The surface that the binder covered on its target, a STAS/SEC14 domain-containing protein from Bacteroidota, was built from loops and neighbouring helices. The loops presented arginine, glutamine and asparagine side chains along with backbone groups open to hydrogen bonding, while the helices contributed nonpolar proline, methionine, phenylalanine and leucine. The binder was a nanobody of 117 residues. Every structure was computed, and every verdict on binding came from a prediction about the interface, with nothing measured.

Target sequence: MKMYQNDHVVVAVEYHAHLLQQVWQGLPSSENYREASLVSLQLAEKHHLSRWLIDQQQLRQFNPMDLQWFTQQWLPEAIYRLPARVRIAVVLTDLNQFNKLGSDLVLRAAFDMNPAIASRYFLDTASARAWLSTPHPSP

Starting nanobody: QLQLVESGGGLVQAGGSLRLSCTASGSVEIMGWFRQGPGKEREFVAYISIDSGFIYYADSVKGRFTISRDNAKNTLYLQMNSLKSEDTAVYYCAALGSSSSNSPNVWGKGTRVTVSS

In silico complex, binder last:
Amino acid sequence: MKMYQNDHVVVAVEYHAHLLQQVWQGLPSSENYREASLVSLQLAEKHHLSRWLIDQQQLRQFNPMDLQWFTQQWLPEAIYRLPARVRIAVVLTDLNQFNKLGSDLVLRAAFDMNPAIASRYFLDTASARAWLSTPHPSP
Amino acid sequence: QLQLVESGGGLVQAGGSLRLSCTASGSVEIMGWFRQGPGKEREFVAYISIDSGFIYYADSVKGRFTISRDNAKNTLYLQMNSLKSEDTAVYYCAALGSSSSNSPNVWGKGTRVTVSS
């Protein structure tokens, strides 16, 4: 179910799967990036969404200043407000290494703040969804 | 077709300096440097976003390397100072073109840098 959209992202929720999906494209403005990120946090907290699918296949690049904001402002709030055991699947092409750089920075910062976060890269959404659908081992 | 041509690689003593150049044949949104050391995966070094001018460095080179660009010559530079043996690698220029579609990165052929003790 689509919950939020702007010119650069669609945010959808699959309640039964506790899944939040972001589908990014183009070169997001800071306003669009940060609004979508804050909306995603609100949705994930409200609905206990522990499985994140970040589709970057059509993304050209996130603004590095926004990634800095994300790691310094958004992540500390998210670690506090979201479930401890979160899975993050990032879908990207292996032909655009600049996108992987951004995701590496964010995922590294998330893991440093909460080592219970699991993350993995995929080349297609089907593989990502299969991995996200595997039940979490009990803590 | 967007093409990238690197130059400036060579043999240099530890503590020395070297400047790499990369000239692009067309419009780019991002240009950067990656490197691949012996037996290692290709790793990020530095990039510049052309529209915003934002510059980002890998932690391993921060303070020692400086990325810059000459817009008139469509040329990217990497000034490498205080070189260490671990900087030995093939250095690749990479770019994301200004195409309206999701085009892949374009890579240069690479230029070899060897840092001797």
């Amino acid at each position: 179910m689509k919950m939020y959209q702007n010119d650069h992202v669609v945010v959808a929720v699959e309640y039964h799967a506790h899944l939040l999906q972001q589908v990014w494209q183009g070169l997001p403005s800071s306003e669009n990036y940060r609004e979508a990120s804050l909306v995603s946090l609100q949705l994930a907290e409200k609905h206990h969404l522990s499985r994140w699918l970040i589709d970057q296949q059509q993304l050209r690049q996130f603004n590095p200043m926004d990634l800095q904001w994300f790691t310094q402002q958004w992540l500390p709030e998210a670690i506090y407000r979201l479930p401890a055991r979160v899975r993050i699947a990032v879908v990207l092409t292996d032909l655009n290494q600049f996108n992987k750089l951004g995701s590496d920075l964010v995922l590294r910062a998330a893991f440093d703040m909460n080592p219970a976060i699991a993350s993995r890269y995929f080349l297609d959404t089907a593989s990502a969804r299969a991995w996200l659908s595997t039940p979490h081992p009990s803590p | 077709q967007l093409q990238l041509v690197e130059s400036g690689g060579g043999l240099v003593q530890a503590g020395g300096s070297l400047r790499l150049s990369c000239t692009a044949s067309g419009s780019v949104e991002i240009m950067g440097w990656f490197r691949q050391g012996p037996g290692k995966e290709r790793e990020f070094v530095a990039y510049i976003s052309i529209d915003s001018g934002f510059i980002y460095y890998a932690d391993s080179v921060k303070g020692r390397f400086t990325i810059s660009r000459d817009n008139a010559k469509n040329t990217l530079y990497l000034q490498m100072n205080s070189l260490k043996s671990e900087d030995t690698a093939v250095y690749y220029c990479a770019a994301l073109g200004s195409s309206s579609s999701n085009s892949p990165n374009v890579w240069g052929k690479g230029t070899r840098v060897t840092v001797s003790s």

Residues were numbered sequentially along each chain, without an antibody numbering scheme. In the starting model, binder Ile30, Phe34, Tyr47, Ala94 and Leu96 gathered around target Phe98, and binder Glu29 formed a salt bridge with target Arg60. Each mutant was made from, and compared with, the best design so far, called the reference.

## Mutant 1: Asn105 to Asp

Predicted binding of the target improved after Asn105 to Asp. Both side chains have nearly the same shape, and Asp105 kept the backbone-to-backbone hydrogen bond with target Leu95 and the hydrogen bond to the backbone of target Gln97. Its packing moved from target Phe98 to Asn96. Binder Leu96 also reached target Asn96, and the backbone of binder Ser103 bonded to target Arg60. A carboxylate is a strong acceptor for backbone NH groups, which may have suited this site. The mutant became the reference.

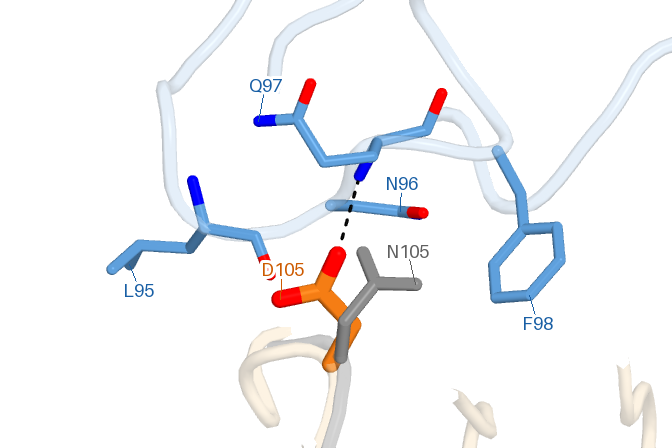
Asn105 to Asp, with the old side chain in gray, the new one in orange, and target Leu95, Asn96, Gln97 and Phe98 in blue. Here and below, any dashes link polar atoms that lie close in one sampled model; the text goes by what most predictions agree on, which may be fewer bonds.

## Mutant 2: Asn102 to Ser

The prediction marked Asn102 to Ser as affinity-neutral. Asn102 had lain against target Gln58 and hydrogen-bonded to it, whereas serine bonded through its backbone to target Arg60. Binder Leu96 lost touch with target Asn96. One polar contact apparently made up for another, and the reference stayed unchanged.

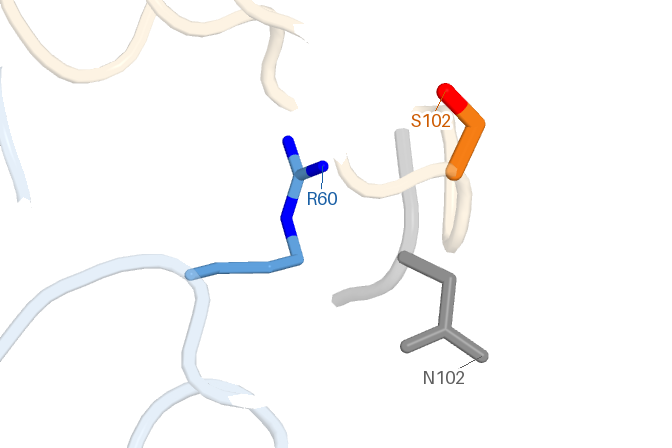
Asn102 to Ser beside target Arg60, with the old binder laid onto the new pose.

## Mutant 3: Ser103 to Arg

The computed binding call for Ser103 to Arg was a loss. The serine backbone had bonded to target Arg60, but with arginine the pose was too uncertain to assign contacts. Repulsion between the two positive side chains was a plausible cause, though only an inference. Ser103 was retained.

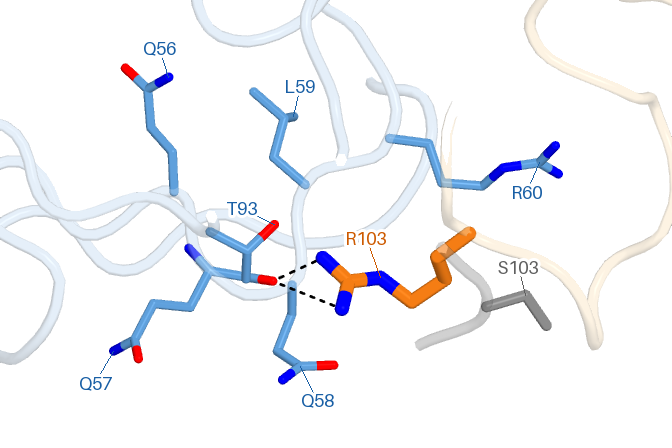
Ser103 to Arg, shown with target Gln56 through Arg60 and Thr93.

## Mutant 4: positions 29, 30, 96 and 104

Given Glu29 to Tyr, Ile30 to His, Leu96 to Gln and Pro104 to Asp, binding was expected to improve. Position 29 traded its salt bridge with target Arg60 for contact with target Gln61 and Pro64. Ile30 had rested against target Gln61 and Phe98; His30 kept Phe98, reached Phe62 and Pro64, and hydrogen-bonded to the Phe62 backbone. Leu96 had touched target Arg60, Asn96 and Phe98, while Gln96 lay against Gln61 and Phe98 and bonded to the Arg60 backbone. Asp104 gave up the proline's contact with target Leu95 and found no lasting partner.

Elsewhere, binder Phe54 met target Leu105, while binder Gly97 and Ser101 lost their backbone bonds to target Arg60. Replacing purely nonpolar side chains with ones able to bond to the target's loop backbone probably helped, but this mutant could not apportion the credit. All four edits were carried forward.

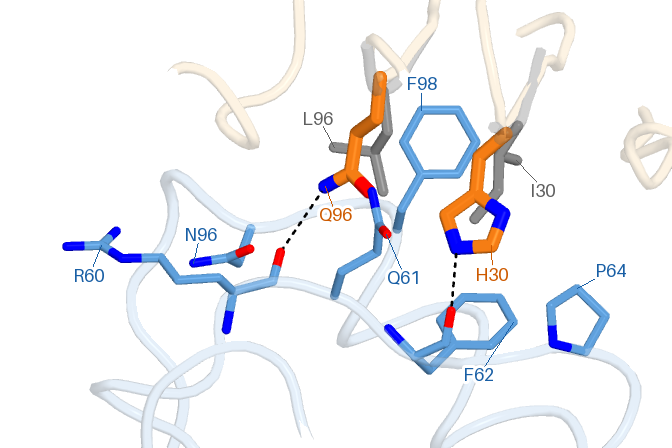
Leu96 to Gln and Ile30 to His among target Arg60, Gln61, Phe62, Pro64, Asn96 and Phe98, with the old binder laid onto the new pose.

## Mutant 5: positions 96 and 103

Gln96 to Leu with Ser103 to Arg seemed to hurt predicted binding severely. Gln96 had bonded to the backbone of target Arg60, and Ser103 had rested against that residue. Neither replacement could be placed reliably. Leucine cannot make a side-chain hydrogen bond, and arginine at 103 had already fared poorly alone, so both may have contributed. The pair was discarded.

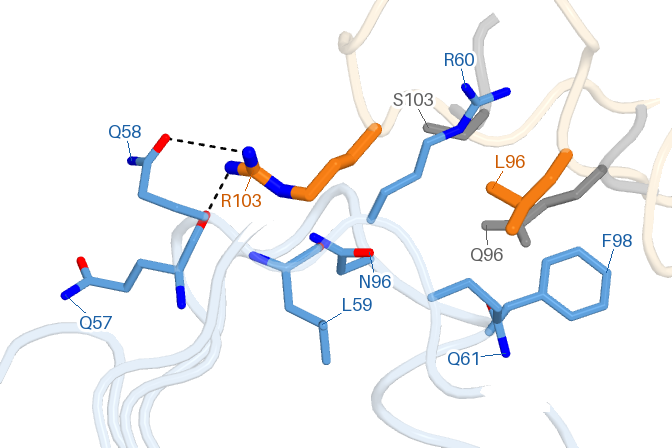
Gln96 to Leu and Ser103 to Arg, shown with target Gln57 through Gln61, Asn96 and Phe98.

## Mutant 6: positions 97 and 103

After Gly97 to Pro and Ser103 to Tyr, modelled binding improved. Tyr103 kept the contact with target Arg60 and extended to target Leu27, as suits a ring that can lie against both arginine and aliphatic groups. Pro97 only grazed target Gln61, like the glycine before it, but may have stiffened the binder's loop. Binder Gln96 lost contact with target Phe98. The effects of the two edits were not separated, and both entered the reference.

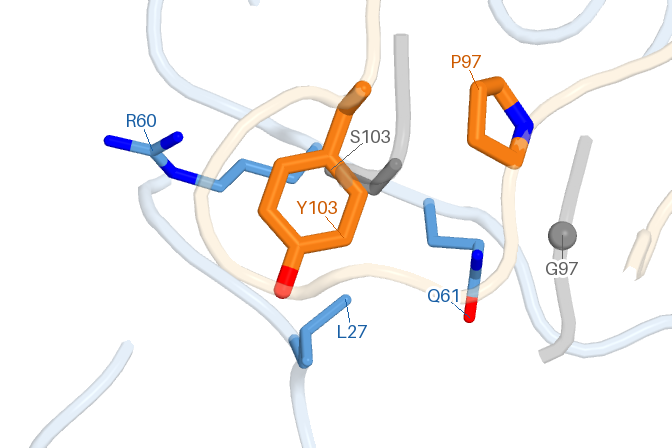
Ser103 to Tyr and Gly97 to Pro with target Leu27, Arg60 and Gln61.

## Mutant 7: Ser101 to Arg

Ser101 to Arg was predicted to be affinity-neutral. Both residues merely brushed target Arg60. Unlike position 103, this position tolerated arginine, perhaps because the charge could stay in solvent. The edit was not kept.

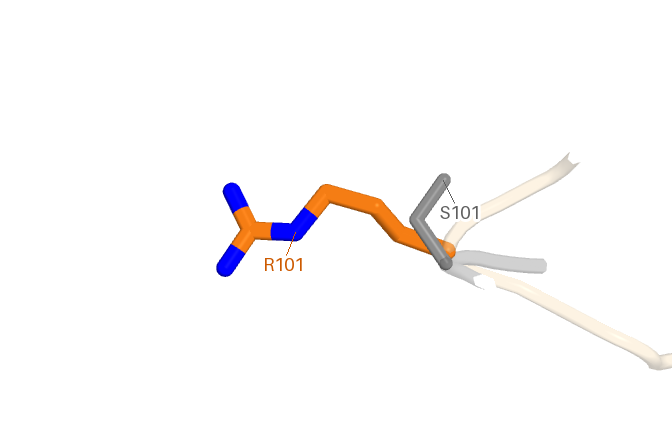
Ser101 to Arg, with no target residue close enough to be drawn.

## Mutant 8: His30 to Gln

For His30 to Gln, the computed call was a large loss. Glutamine still touched target Phe98, but lost the hydrogen bond to the target Phe62 backbone and the packing against Phe62 and Pro64. Binder Ser49 also came away from target Pro64, and binder Phe54 from target Gln68 and Leu105. Since glutamine can form hydrogen bonds too, the result suggested that the shape of the histidine ring mattered as well as its polarity. His30 stayed.

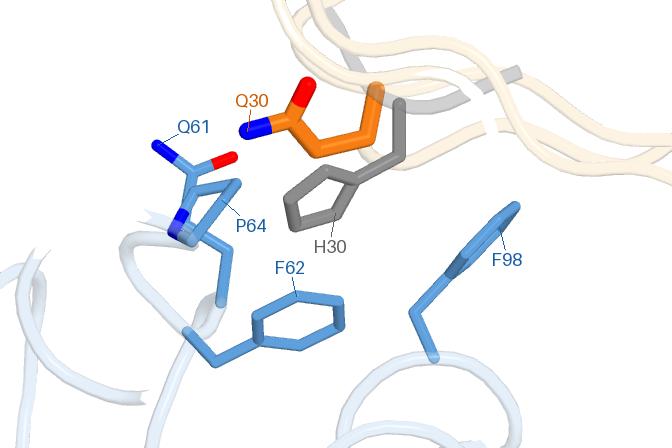
His30 to Gln with target Gln61, Phe62, Pro64 and Phe98.

## Mutant 9: positions 30, 50, 55 and 103

With His30 to Ile, Ile50 to Val, Ile55 to Thr and Tyr103 to Gly, expected binding was greatly diminished. Of the histidine's partners, Ile30 kept only target Phe98. Gly103 made a backbone hydrogen bond to target Asn96 but had no side chain to cover target Leu27 and Arg60. Binder positions 50 and 55 had no consistent contact before or after. Binder Ser49 and Phe54 lost the same contacts as in mutant 8, and new packing, including binder Tyr29 against target Leu27, evidently did not compensate. None of the edits was adopted.

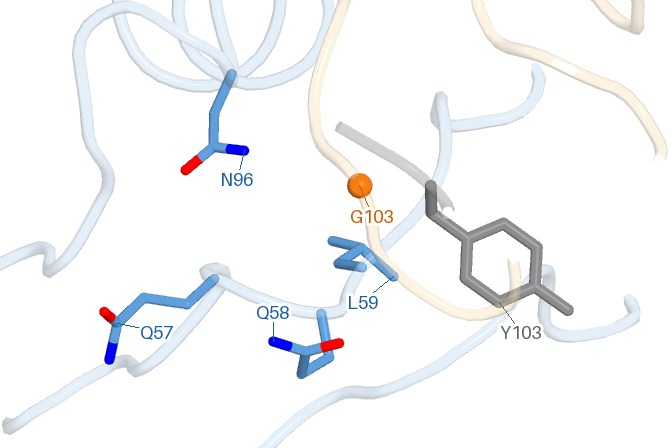
Tyr103 to Gly with target Gln57, Gln58, Leu59 and Asn96, the old binder laid onto the new pose.

## Mutant 10: positions 30 and 103

His30 to Ile with Tyr103 to Gly appeared to hurt modelled binding badly. Ile30 lay against target Gln61 and Phe98 without bonding to Phe62, and Gly103 left target Leu27 and Arg60, only skimming Leu59, Leu95 and Asn96. A large loss therefore did not require the edits at binder positions 50 and 55. Mutant 8 pointed to the missing histidine as a likely cause, although the glycine's share remained unknown. The reference stood.

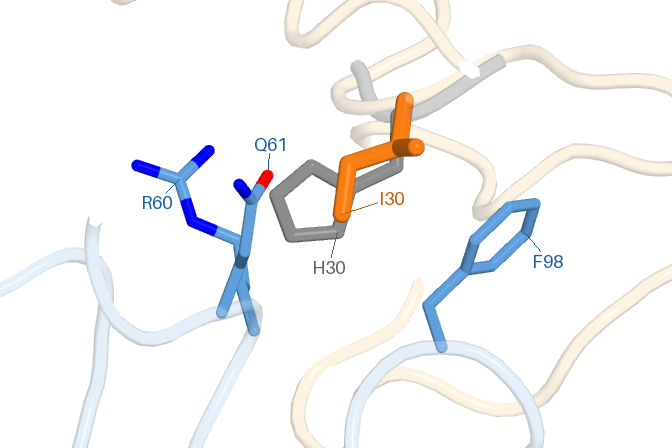
His30 to Ile with target Arg60, Gln61 and Phe98, the old binder laid onto the new pose.

## Mutant 11: positions 29 and 47

Predicted binding deteriorated sharply after Tyr29 to Lys and Tyr47 to Asn. Tyr29 had leaned on target Gln61, and Tyr47 on target Phe62, Phe98 and Leu101. The new pose was too doubtful for its contacts to be read. A small polar asparagine would probably cover that hydrophobic cluster poorly, and lysine may have brought positive charge near target Arg60, but neither edit was tested alone. Both tyrosines were retained.

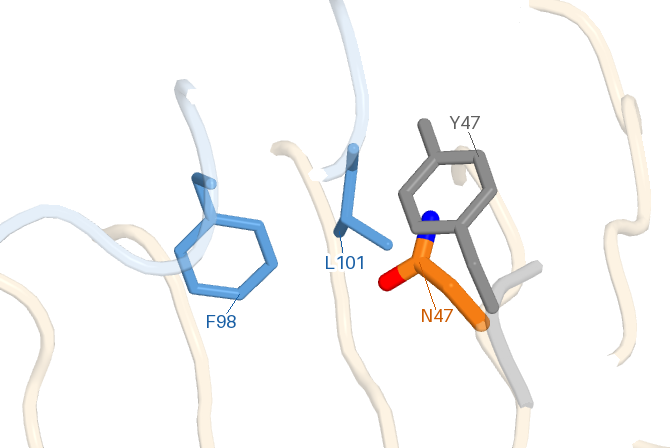
Tyr47 to Asn with target Phe98 and Leu101, the old binder laid onto the new pose.

## Mutant 12: Pro97 to Asp

The prediction classed Pro97 to Asp as affinity-reducing. Proline had made only glancing contact with target Gln61, and aspartate had no stable partner, so the contacts did not explain the result. A looser loop or the added charge might have been responsible. Pro97 stayed.

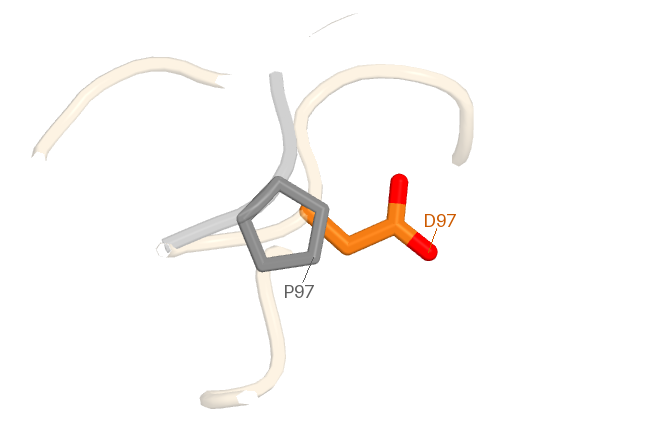
Pro97 to Asp, with no target residue near enough to be shown.

## Mutant 13: Tyr103 to Glu

The modelled verdict on Tyr103 to Glu was a loss. The ring's contacts with target Leu27 and Arg60 disappeared, and glutamate formed no persistent contact despite having the opposite charge to the arginine. This site seemed to reward packing more than charge complementarity. The edit was dropped.

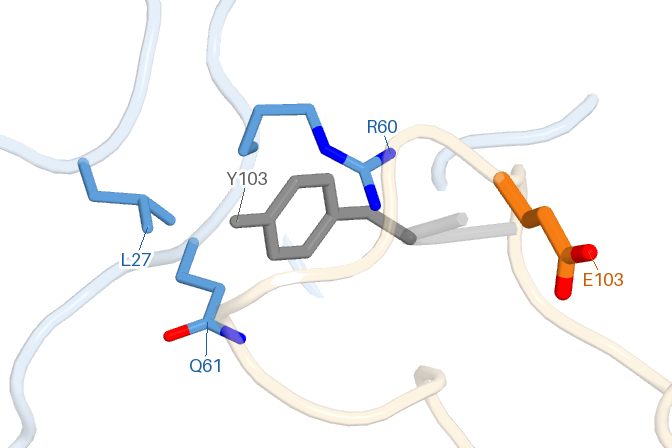
Tyr103 to Glu with target Leu27, Arg60 and Gln61.

## Mutant 14: Asp104 to Ser

Given Asp104 to Ser, binding was expected to be essentially unaltered. Each residue made only marginal contact with target Leu95, which suggested that the negative charge here contributed little. The reference kept Asp104.

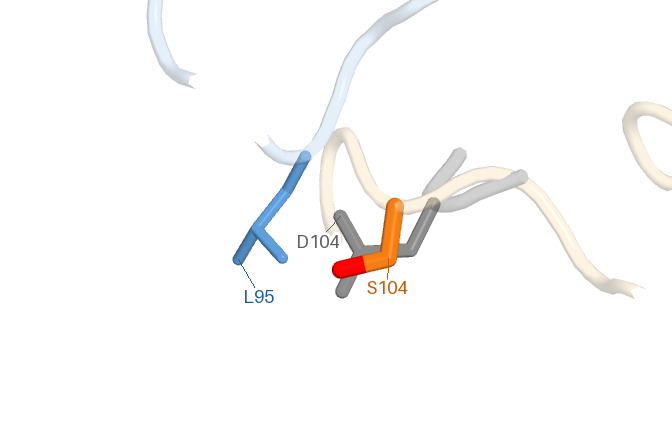
Asp104 to Ser beside target Leu95.

## Mutant 15: Ser49 to Asn

Ser49 to Asn seemed to help predicted binding. Both residues sat against target Pro64, so the local contact did not account for the gain. Elsewhere, binder Phe34 regained target Phe98 and binder Ser52 met target Met65, while binder His30 lost contact with target Pro64. The larger side chain may have adjusted how the nanobody was seated. The edit was kept.

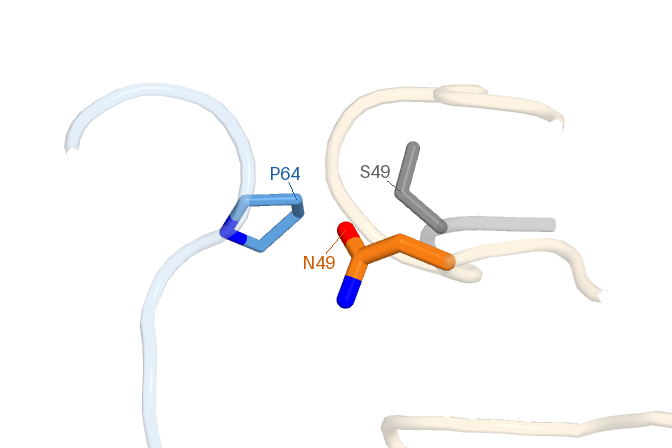
Ser49 to Asn beside target Pro64.

## The resulting design

Mutant 15 was the best design overall, with a confidently modelled interface and predicted binding far better than that of the start. It carried Glu29 to Tyr, Ile30 to His, Ser49 to Asn, Leu96 to Gln, Gly97 to Pro, Ser103 to Tyr, Pro104 to Asp and Asn105 to Asp.

Final nanobody: QLQLVESGGGLVQAGGSLRLSCTASGSVYHMGWFRQGPGKEREFVAYINIDSGFIYYADSVKGRFTISRDNAKNTLYLQMNSLKSEDTAVYYCAAQPSSSSNYDDVWGKGTRVTVSS

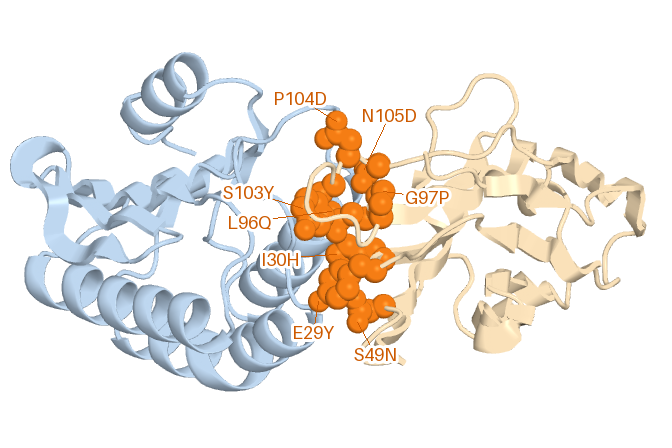
The whole final complex, with the target in pale blue, the binder in pale orange and the side chains that differ from the start as orange spheres.

## What the target wanted from a binder

The predictions favored nonpolar cover for target Phe98 and Leu101, supplied by binder Phe34, Phe44, Tyr47, Tyr56 and Ala94, although only Tyr47 among these was edited. Around that core they favored polar side chains of particular shapes: histidine at binder position 30 against target Phe62 and Phe98, aspartate at 105 bonding to the backbone of target Gln97 and Phe98, and asparagine at 49 beside target Pro64. Glutamine at 96, bonding to the target Arg60 backbone, and tyrosine at 29 were supported only in combination with other edits. Tyrosine was preferred at 103, across target Leu27 and Arg60, with proline at 97 in the same binder loop.

Binder positions 101, 102 and 104 tolerated the substitutions tried. The predictions argued against glutamine or isoleucine at 30, aspartate at 97, arginine or glutamate at 103, and the joint loss of the rings at 29 and 47. Near target Arg60, they tended to favor close packing and backbone hydrogen bonds over simply supplying an opposite charge.